User: The target is serine acetyltransferase from Bacillaceae.

Target sequence: MLPELYYQRLLRKSEYLKSQGKKSAFASKRYNWSLRKLKQVGSKLGFSIHPQSFGPGLKIPHYGSVTVNKKARIGKNCEIHSGVNIGAHKGVAPKIGNNVYIGPGAKIFGNVKIGNNVSIGANSVVTKDLPDNVTVVGVPAKIIKTNTKSQSRRGYDIVKERRQESMSES

Starting minibinder: QSLQSFLYDLLQYDTMEERKKFLIEKGFFKGNISDEEVDAHMEFAAQKIGEGATYEEVKAYYQ

Modelled complex:
């Protein structure tokens, strides 16, 4: 099993156990141990990601450093690559929409609202709001095109994405 | 001063001239600097954030 797939399973398990933790002392202890394991495995792979920071359908294609501030909130179907930092500035962290692609080495900092269906190019630095449906590159990040399709459609998450779309239509 | 906070503040300026002035005030450069040097500095700072470097470690490159 790929190490990044194992980490993603641990992350989702920790989220489940967090939802159960107030039901009993046993459930709370299971959550605490799962979080310790998540941090242990994460430190080996370079991941610092907190439960519930990401909506469903998170895809982490490769191991490597990925650091996400605990206050950051990212929507459904995010694809996040190695070398990415999502950080707070003065206690406020980014809020990021659905179907966002975050390329290798990208940095997203501060009180930033990023819309849906956004692609952030490799090594880009985002410190200002981005509207829906854009592709950005550079330092500072600049809009280079308008998107008409989902920016986060890769690998083993295609089935989840289609199921989520079917449920929304229901 | 964290390196992340430094880069964030630098990128809030709208013009390269403002960024140059800020970099000179912070002690990264002593005189005239080109737009290309500012761009290179911003890219270097972003790279060093990914490597876990501190503000002081990055500033030391310019001492």
């Amino acid at each position: 099993m790929l190490p990044e797939l194992y980490y993603q399973r641990l992350l989702r398990k920790s989220e489940y156990l967090k939802s159960q933790g107030k039901k009993s002392a046993f459930a709370s202890k299971r959550y605490n141990w799962s979080l310790r394991k998540l941090k242990q495995v994460g430190s080996k792979l370079g991941f610092s990601i907190h439960p519930q920071s990401f909506g469903p359908g998170l895809k982490i294609p490769h191991y490597g450093s990925v650091t996400v501030n605990k206050k950051a909130r990212i929507g459904k179907n995010c694809e996040i690559h190695s070398g990415v930092n999502i950080g707070a500035h003065k206690g406020v962290a980014p809020k990021i929409g659905n179907n966002v692609y975050i390329g290798p080495g990208a940095k997203i900092f501060g009180n930033v609202k990023i819309g849906n269906n956004v692609s952030i190019g490799a090594n880009s630095v985002v410190t200002k709001d981005l509207p829906d449906n854009v592709t950005v590159v550079g330092v500072p990040a600049k809009i280079i095109k308008t998107n008409t399709k989902s920016q986060s459609r890769r690998g083993y998450d295609i089935v989840k994405e289609r199921r989520q779309e079917s449920m929304s239509e229901s | 001063q964290s390196l992340q906070s430094f880069l964030y503040d630098l990128l809030q300026y709208d013009t390269m001239e403002e960024r140059k002035k800020f970099l000179i005030e912070k002690g990264f450069f002593k005189g005239n600097i080109s737009d290309e040097e500012v761009d290179a500095h911003m890219e270097f700072a972003a790279q060093k954030i990914g490597e876990g470097a501190t503000y002081e470690e990055v500033k030391a490159y310019y001492q």

Every structure and binding outcome here is computed, and none has been measured.

The binder's Q12, in helix 1, hydrogen-bonds to the target's T127. Does Q12L cost us anything in predicted binding?

Expert: Yes, predicted binding drops, so the starting design remains the current lead. The mutant has no reliable bound position. Leucine's side chain cannot form hydrogen bonds, so losing the link to the target's T127 is the likely cause.

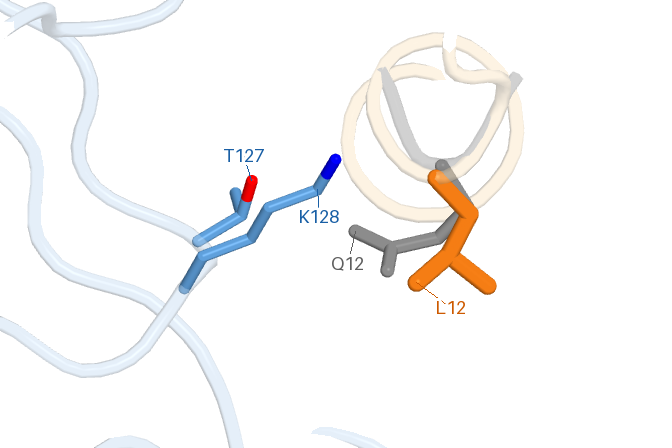
Q12L near target T127 and K128, with the old side chain gray, the new one orange and target residues blue. The close-ups each come from a single predicted structure, whose polar contacts are dashed; only those that persist from model to model count as bonds in the text.

User: The binder's A46, in helix 3, grazes target K107 and V125. Compared with the current lead, does A46E improve binding?

Expert: No, predicted binding declines sharply, and the mutant cannot be placed with confidence. Glutamate might seem a partner for target K107, but it is probably too large and too charged to sit beside the target's hydrophobic V125.

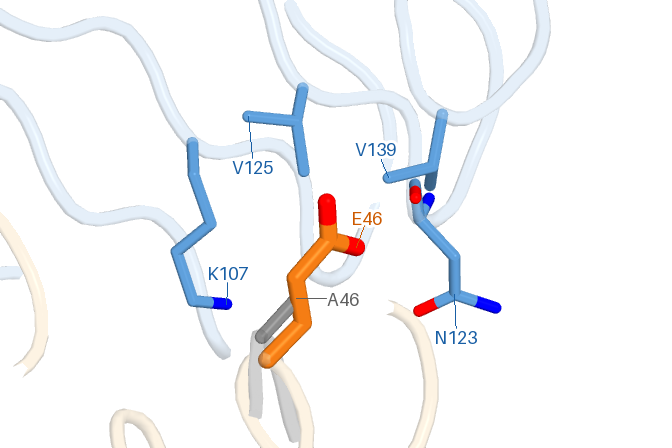
A46E laid onto the earlier design's pose, with target K107, N123, V125 and V139.

User: The binder's L7, in helix 1, rests against target V125, while its G50, in helix 3, skims target S65, N85 and K107. By your best estimate, does L7F+G50Y strengthen, weaken or preserve binding?

Expert: It weakens it greatly, by this estimate. No trustworthy complex emerges. Both substitutions add aromatic bulk facing the target, which suggests crowding, though either could be responsible.

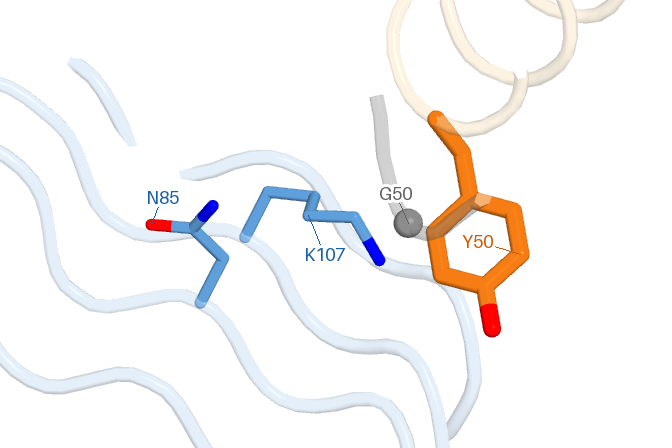
G50Y with target N85 and K107.

User: The binder's R19, in helix 2, just reaches target P140. Describe the change in predicted affinity from R19S.

Expert: Predicted affinity falls. The bound arrangement is uncertain, but serine may be too short to reach the proline, and it also favors a helix less than arginine does.

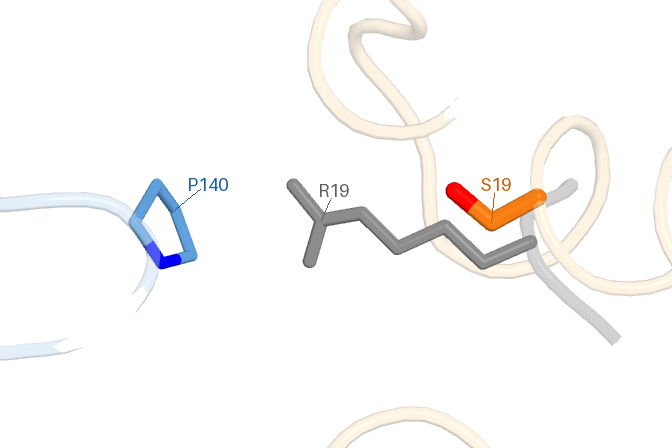
R19S with target P140.

User: The binder's D39, in helix 3, makes no consistent contact with the target. Summarise the binding consequence of D39N.

Expert: Predicted binding is enhanced, and this mutant becomes the current lead. N39 has no regular target partner either. The substitution removes a negative charge while keeping the size, but the contacts do not explain the gain.

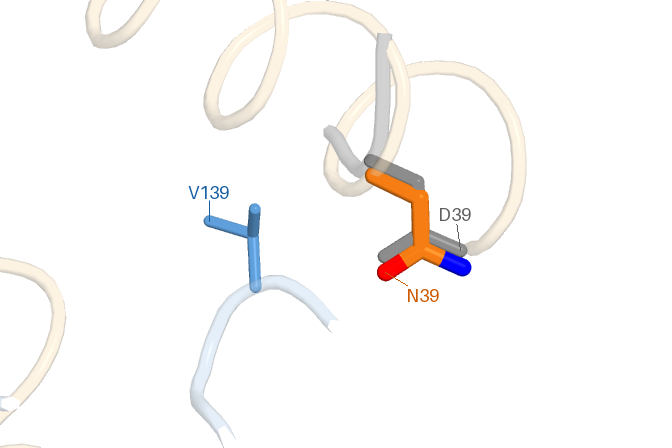
D39N with target V139.

User: The binder's E43, in helix 3, lies against target V139. Gain, loss or no change from E43K?

Expert: A predicted gain, so E43K joins D39N in the current lead. K43 lies against the same valine, presumably using its hydrocarbon stem. Since that contact persists, the benefit may come from reversing the charge.

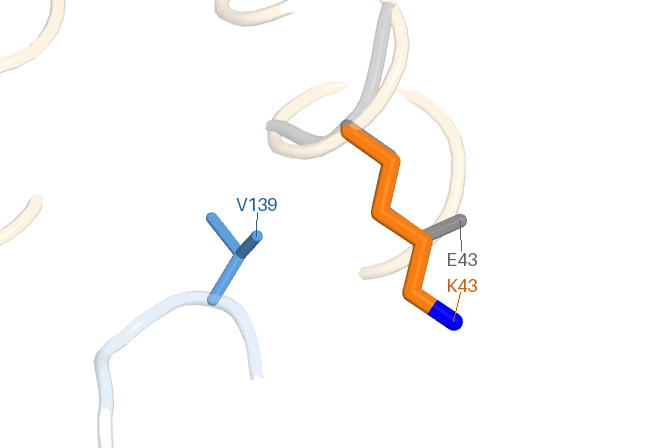
E43K with target V139.

User: The binder's H41 and F44, both in helix 3, have no lasting target contacts. Does H41F+F44H cost us anything in binding?

Expert: No, it gains predicted binding, and both substitutions are carried into the current lead. Neither new residue engages the target, and the binder's L7 eases away from target V125. The contacts do not account for the gain; the swap may alter how the helices settle together, and neither substitution can be credited alone.

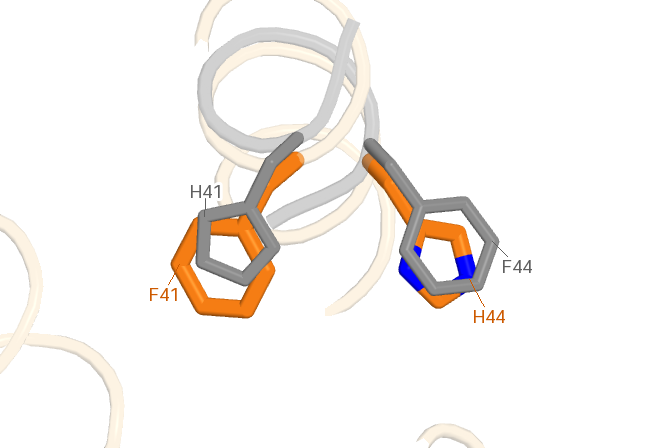
H41F+F44H, with no target residue close enough to be drawn.

User: The binder's Q4, in helix 1, hydrogen-bonds to the backbone of target A88 and leans on target F109. Does Q4W improve binding over the current lead?

Expert: No, predicted binding declines steeply. W4 still meets target F109, and the binder's S5 gains a hydrogen bond to target H89, but the backbone bond is gone. Glutamine's amide apparently provides an anchor that a large ring cannot replace.

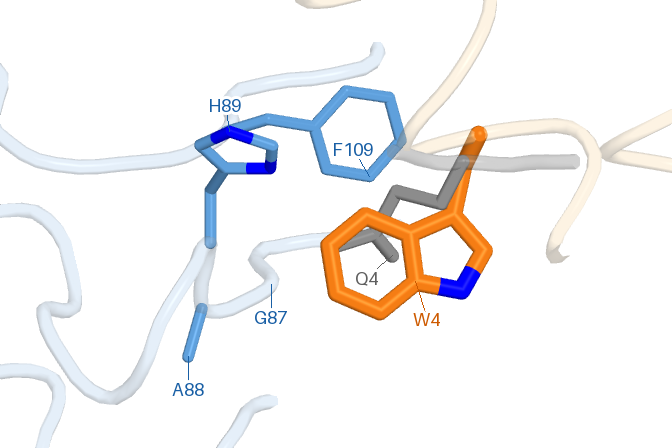
Q4W with target G87, A88, H89 and F109.

User: In helix 1, the binder's Y8 nestles against target H89, F109, G110 and T127, and its D9 brushes that same histidine. Would you estimate that Y8L+D9S strengthens, weakens or preserves binding?

Expert: It weakens it considerably, by this prediction. L8 misses target G110 but keeps the other partners, while S9 has no steady contact. The binder's L11 and Q12 lose their hold on target T127, and its D14 loses a salt bridge to target K128. Tyrosine's ring may seat this whole stretch, although D9S could share the blame.

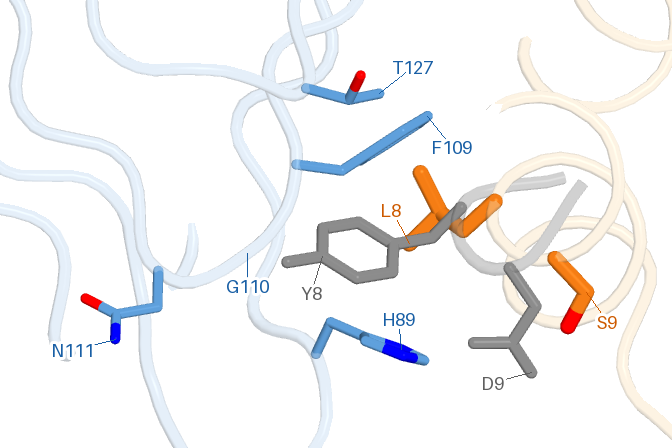
Y8L+D9S with target H89, F109, G110, N111 and T127.

User: The binder's S5, in helix 1, lightly touches target H89. What happens to predicted affinity with S5G?

Expert: Predicted affinity holds about steady, and the current lead keeps S5. Glycine makes the same glancing contact, suggesting that the serine hydroxyl contributes little.

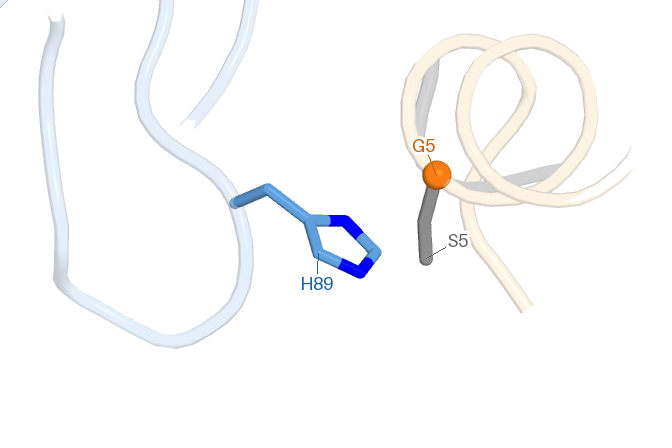
S5G with target H89.

User: The binder's Y8 sits against target H89, F109, G110 and T127, and its loop residue D14 forms the salt bridge with target K128. Summarise the binding consequence of Y8R+D14N.

Expert: Predicted binding is much reduced. R8 keeps tyrosine's partners and hydrogen-bonds to the backbone of target F109. The binder's S5 and Q12 gain hydrogen bonds to target H89 and the target T127 backbone, respectively, while N14 trades the salt bridge for a hydrogen bond. Losing the charge pair, the aromatic ring or both seems to outweigh the added bonds.

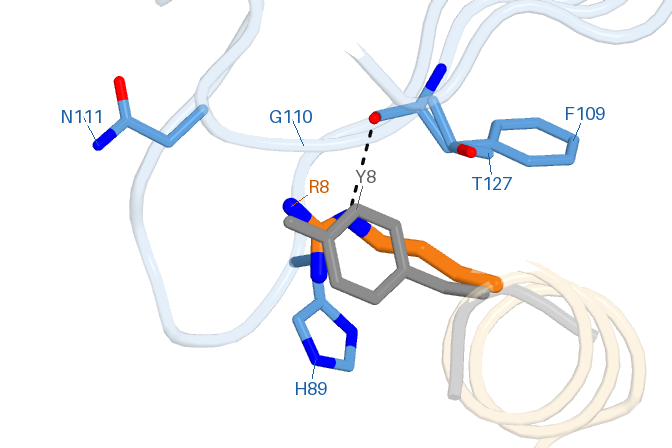
Y8R with target H89, F109, G110, N111 and T127.

User: The binder's L7 now only skims target F109 and V125, and its A46 grazes target K107 and V125. Gain, loss or no change from L7M+A46G?

Expert: A predicted loss. M7 brushes target V139 instead, and G46 keeps alanine's faint contacts. Glycine may loosen helix 3, or flexible methionine may fit less snugly in helix 1; the effects cannot be separated here.

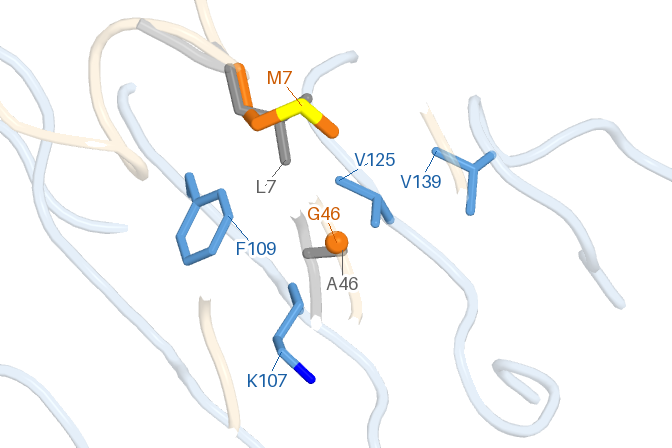
L7M+A46G with target K107, F109, V125 and V139.

User: The binder's A45, in helix 3, has no regular target partner. Does A45V cost any binding?

Expert: No cost; predicted binding roughly holds, and the current lead stays as it is. V45 makes no consistent target contact either, which is probably why the extra bulk is tolerated.

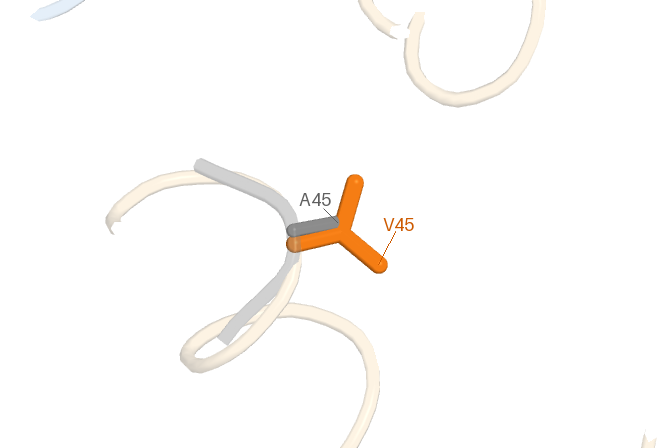
A45V, with no target residue near enough to be drawn.

User: The binder's Q12 hydrogen-bonds to target T127 in the current lead. Does Q12Y improve binding by comparison?

Expert: No, predicted binding declines a great deal. Y12 rests on target K128 and gives up the bond to the threonine, while the binder's D9 gains one to target H89. Together with Q12L, this suggests that glutamine's amide has the reach and geometry to pair with the threonine.

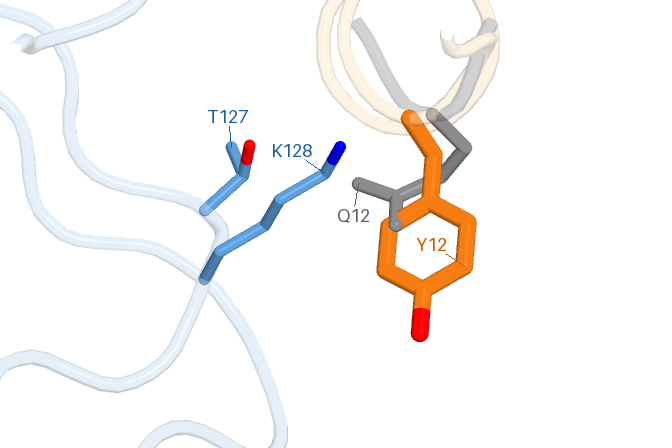
Q12Y with target T127 and K128.

User: The binder's R19 now lies firmly against target P140. What is your estimate: does R19V strengthen, weaken or preserve binding?

Expert: It weakens it, by this prediction. V19 has no lasting contact with the target. As with serine, a short side chain probably cannot span the gap from helix 2 to the proline.

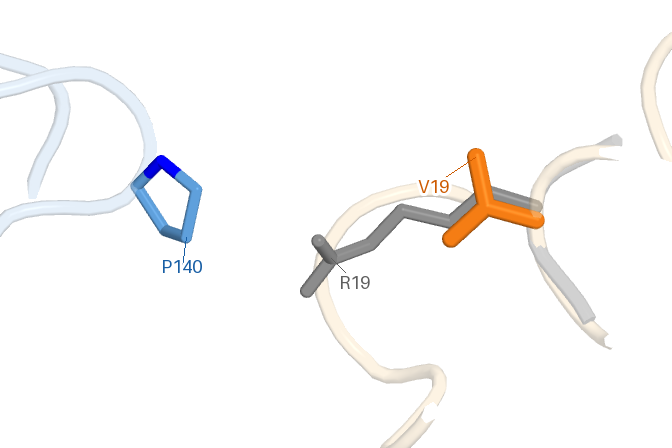
R19V with target P140.

User: In helix 1, the binder's D9 brushes target H89, and its L11 fits among target V125, T127, V139 and P140. Describe the change in predicted affinity from D9A+L11F.

Expert: Predicted affinity falls sharply. A9 has no steady partner, and F11 keeps all of leucine's. However, the binder's Q12 loses its bond to target T127, and its R19 no longer rests on target P140. The larger ring may push these neighbors away, though D9A could also contribute.

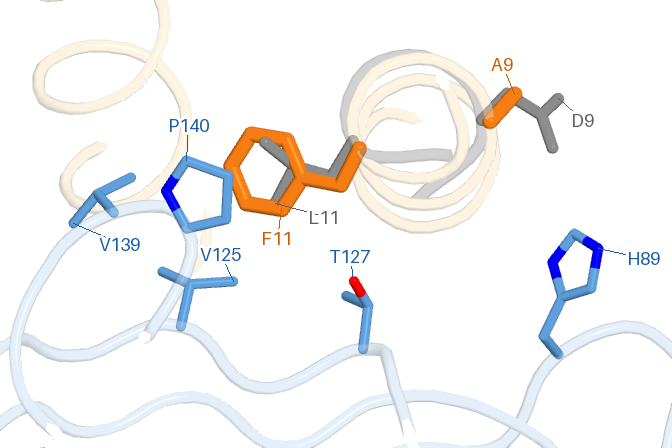
D9A+L11F with target H89, V125, T127, V139 and P140.

User: Take the binder's L11 alone, with its contacts to target V125, T127, V139 and P140. Summarise the binding consequence of L11Y.

Expert: Predicted binding is greatly reduced, with no dependable bound arrangement. This largely hydrophobic patch probably has too little room for a ring carrying a polar hydroxyl, which agrees with the mutant containing L11F.

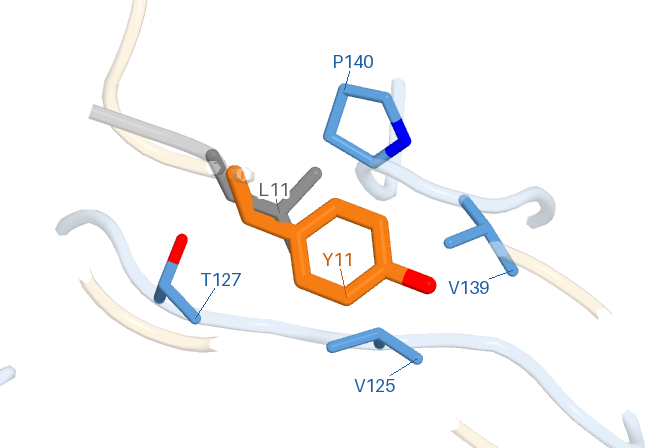
L11Y laid onto the earlier design's pose, with target V125, T127, V139 and P140.

User: Which design comes out best overall?

Expert: The one carrying D39N+H41F+E43K+F44H. Its predicted binding is far better than the starting design's, and its interface is modelled with confidence.

Final sequence: QSLQSFLYDLLQYDTMEERKKFLIEKGFFKGNISDEEVNAFMKHAAQKIGEGATYEEVKAYYQ

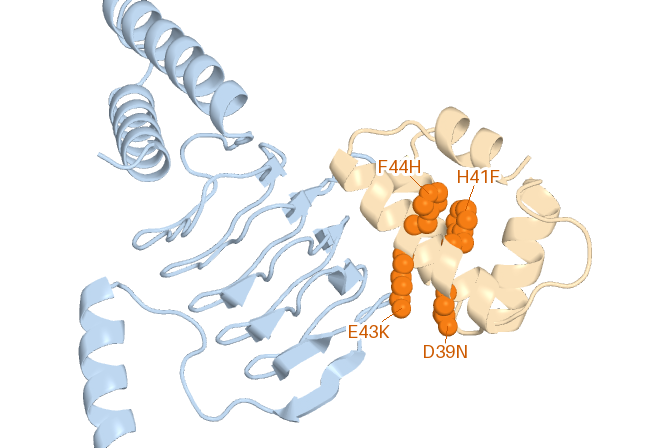
The whole final complex, with the target pale blue, the binder pale orange and side chains that differ from the start as orange spheres.

User: What does this target want from a binder?

Expert: The predictions favor hydrophobic packing flanked by well-placed polar groups. In the binder's helix 1, that means an aromatic Y8 against target H89, F109, G110 and T127, and a medium-sized aliphatic L11 among target V125, T127, V139 and P140. Around them, the amides of binder Q4 and Q12 bond to the target's A88 backbone and T127, and the binder's acidic D14 pairs with target K128. The evidence for binder Y8 and D14 comes only from paired substitutions.

The binder's long R19 reaches target P140, its M42 and K43 cover target V139, and its hydrophobic I49 meets target F109, though binder positions 42 and 49 are untested. The predicted gains all arise in helix 3, from a neutral residue at 39, a positive one at 43 and the swap at 41 and 44.

The predictions argue against aromatic rings at binder position 11, greasy or aromatic replacements for the two anchoring glutamines, short side chains at 19, glutamate at 46, and added bulk at 7 and 50 together.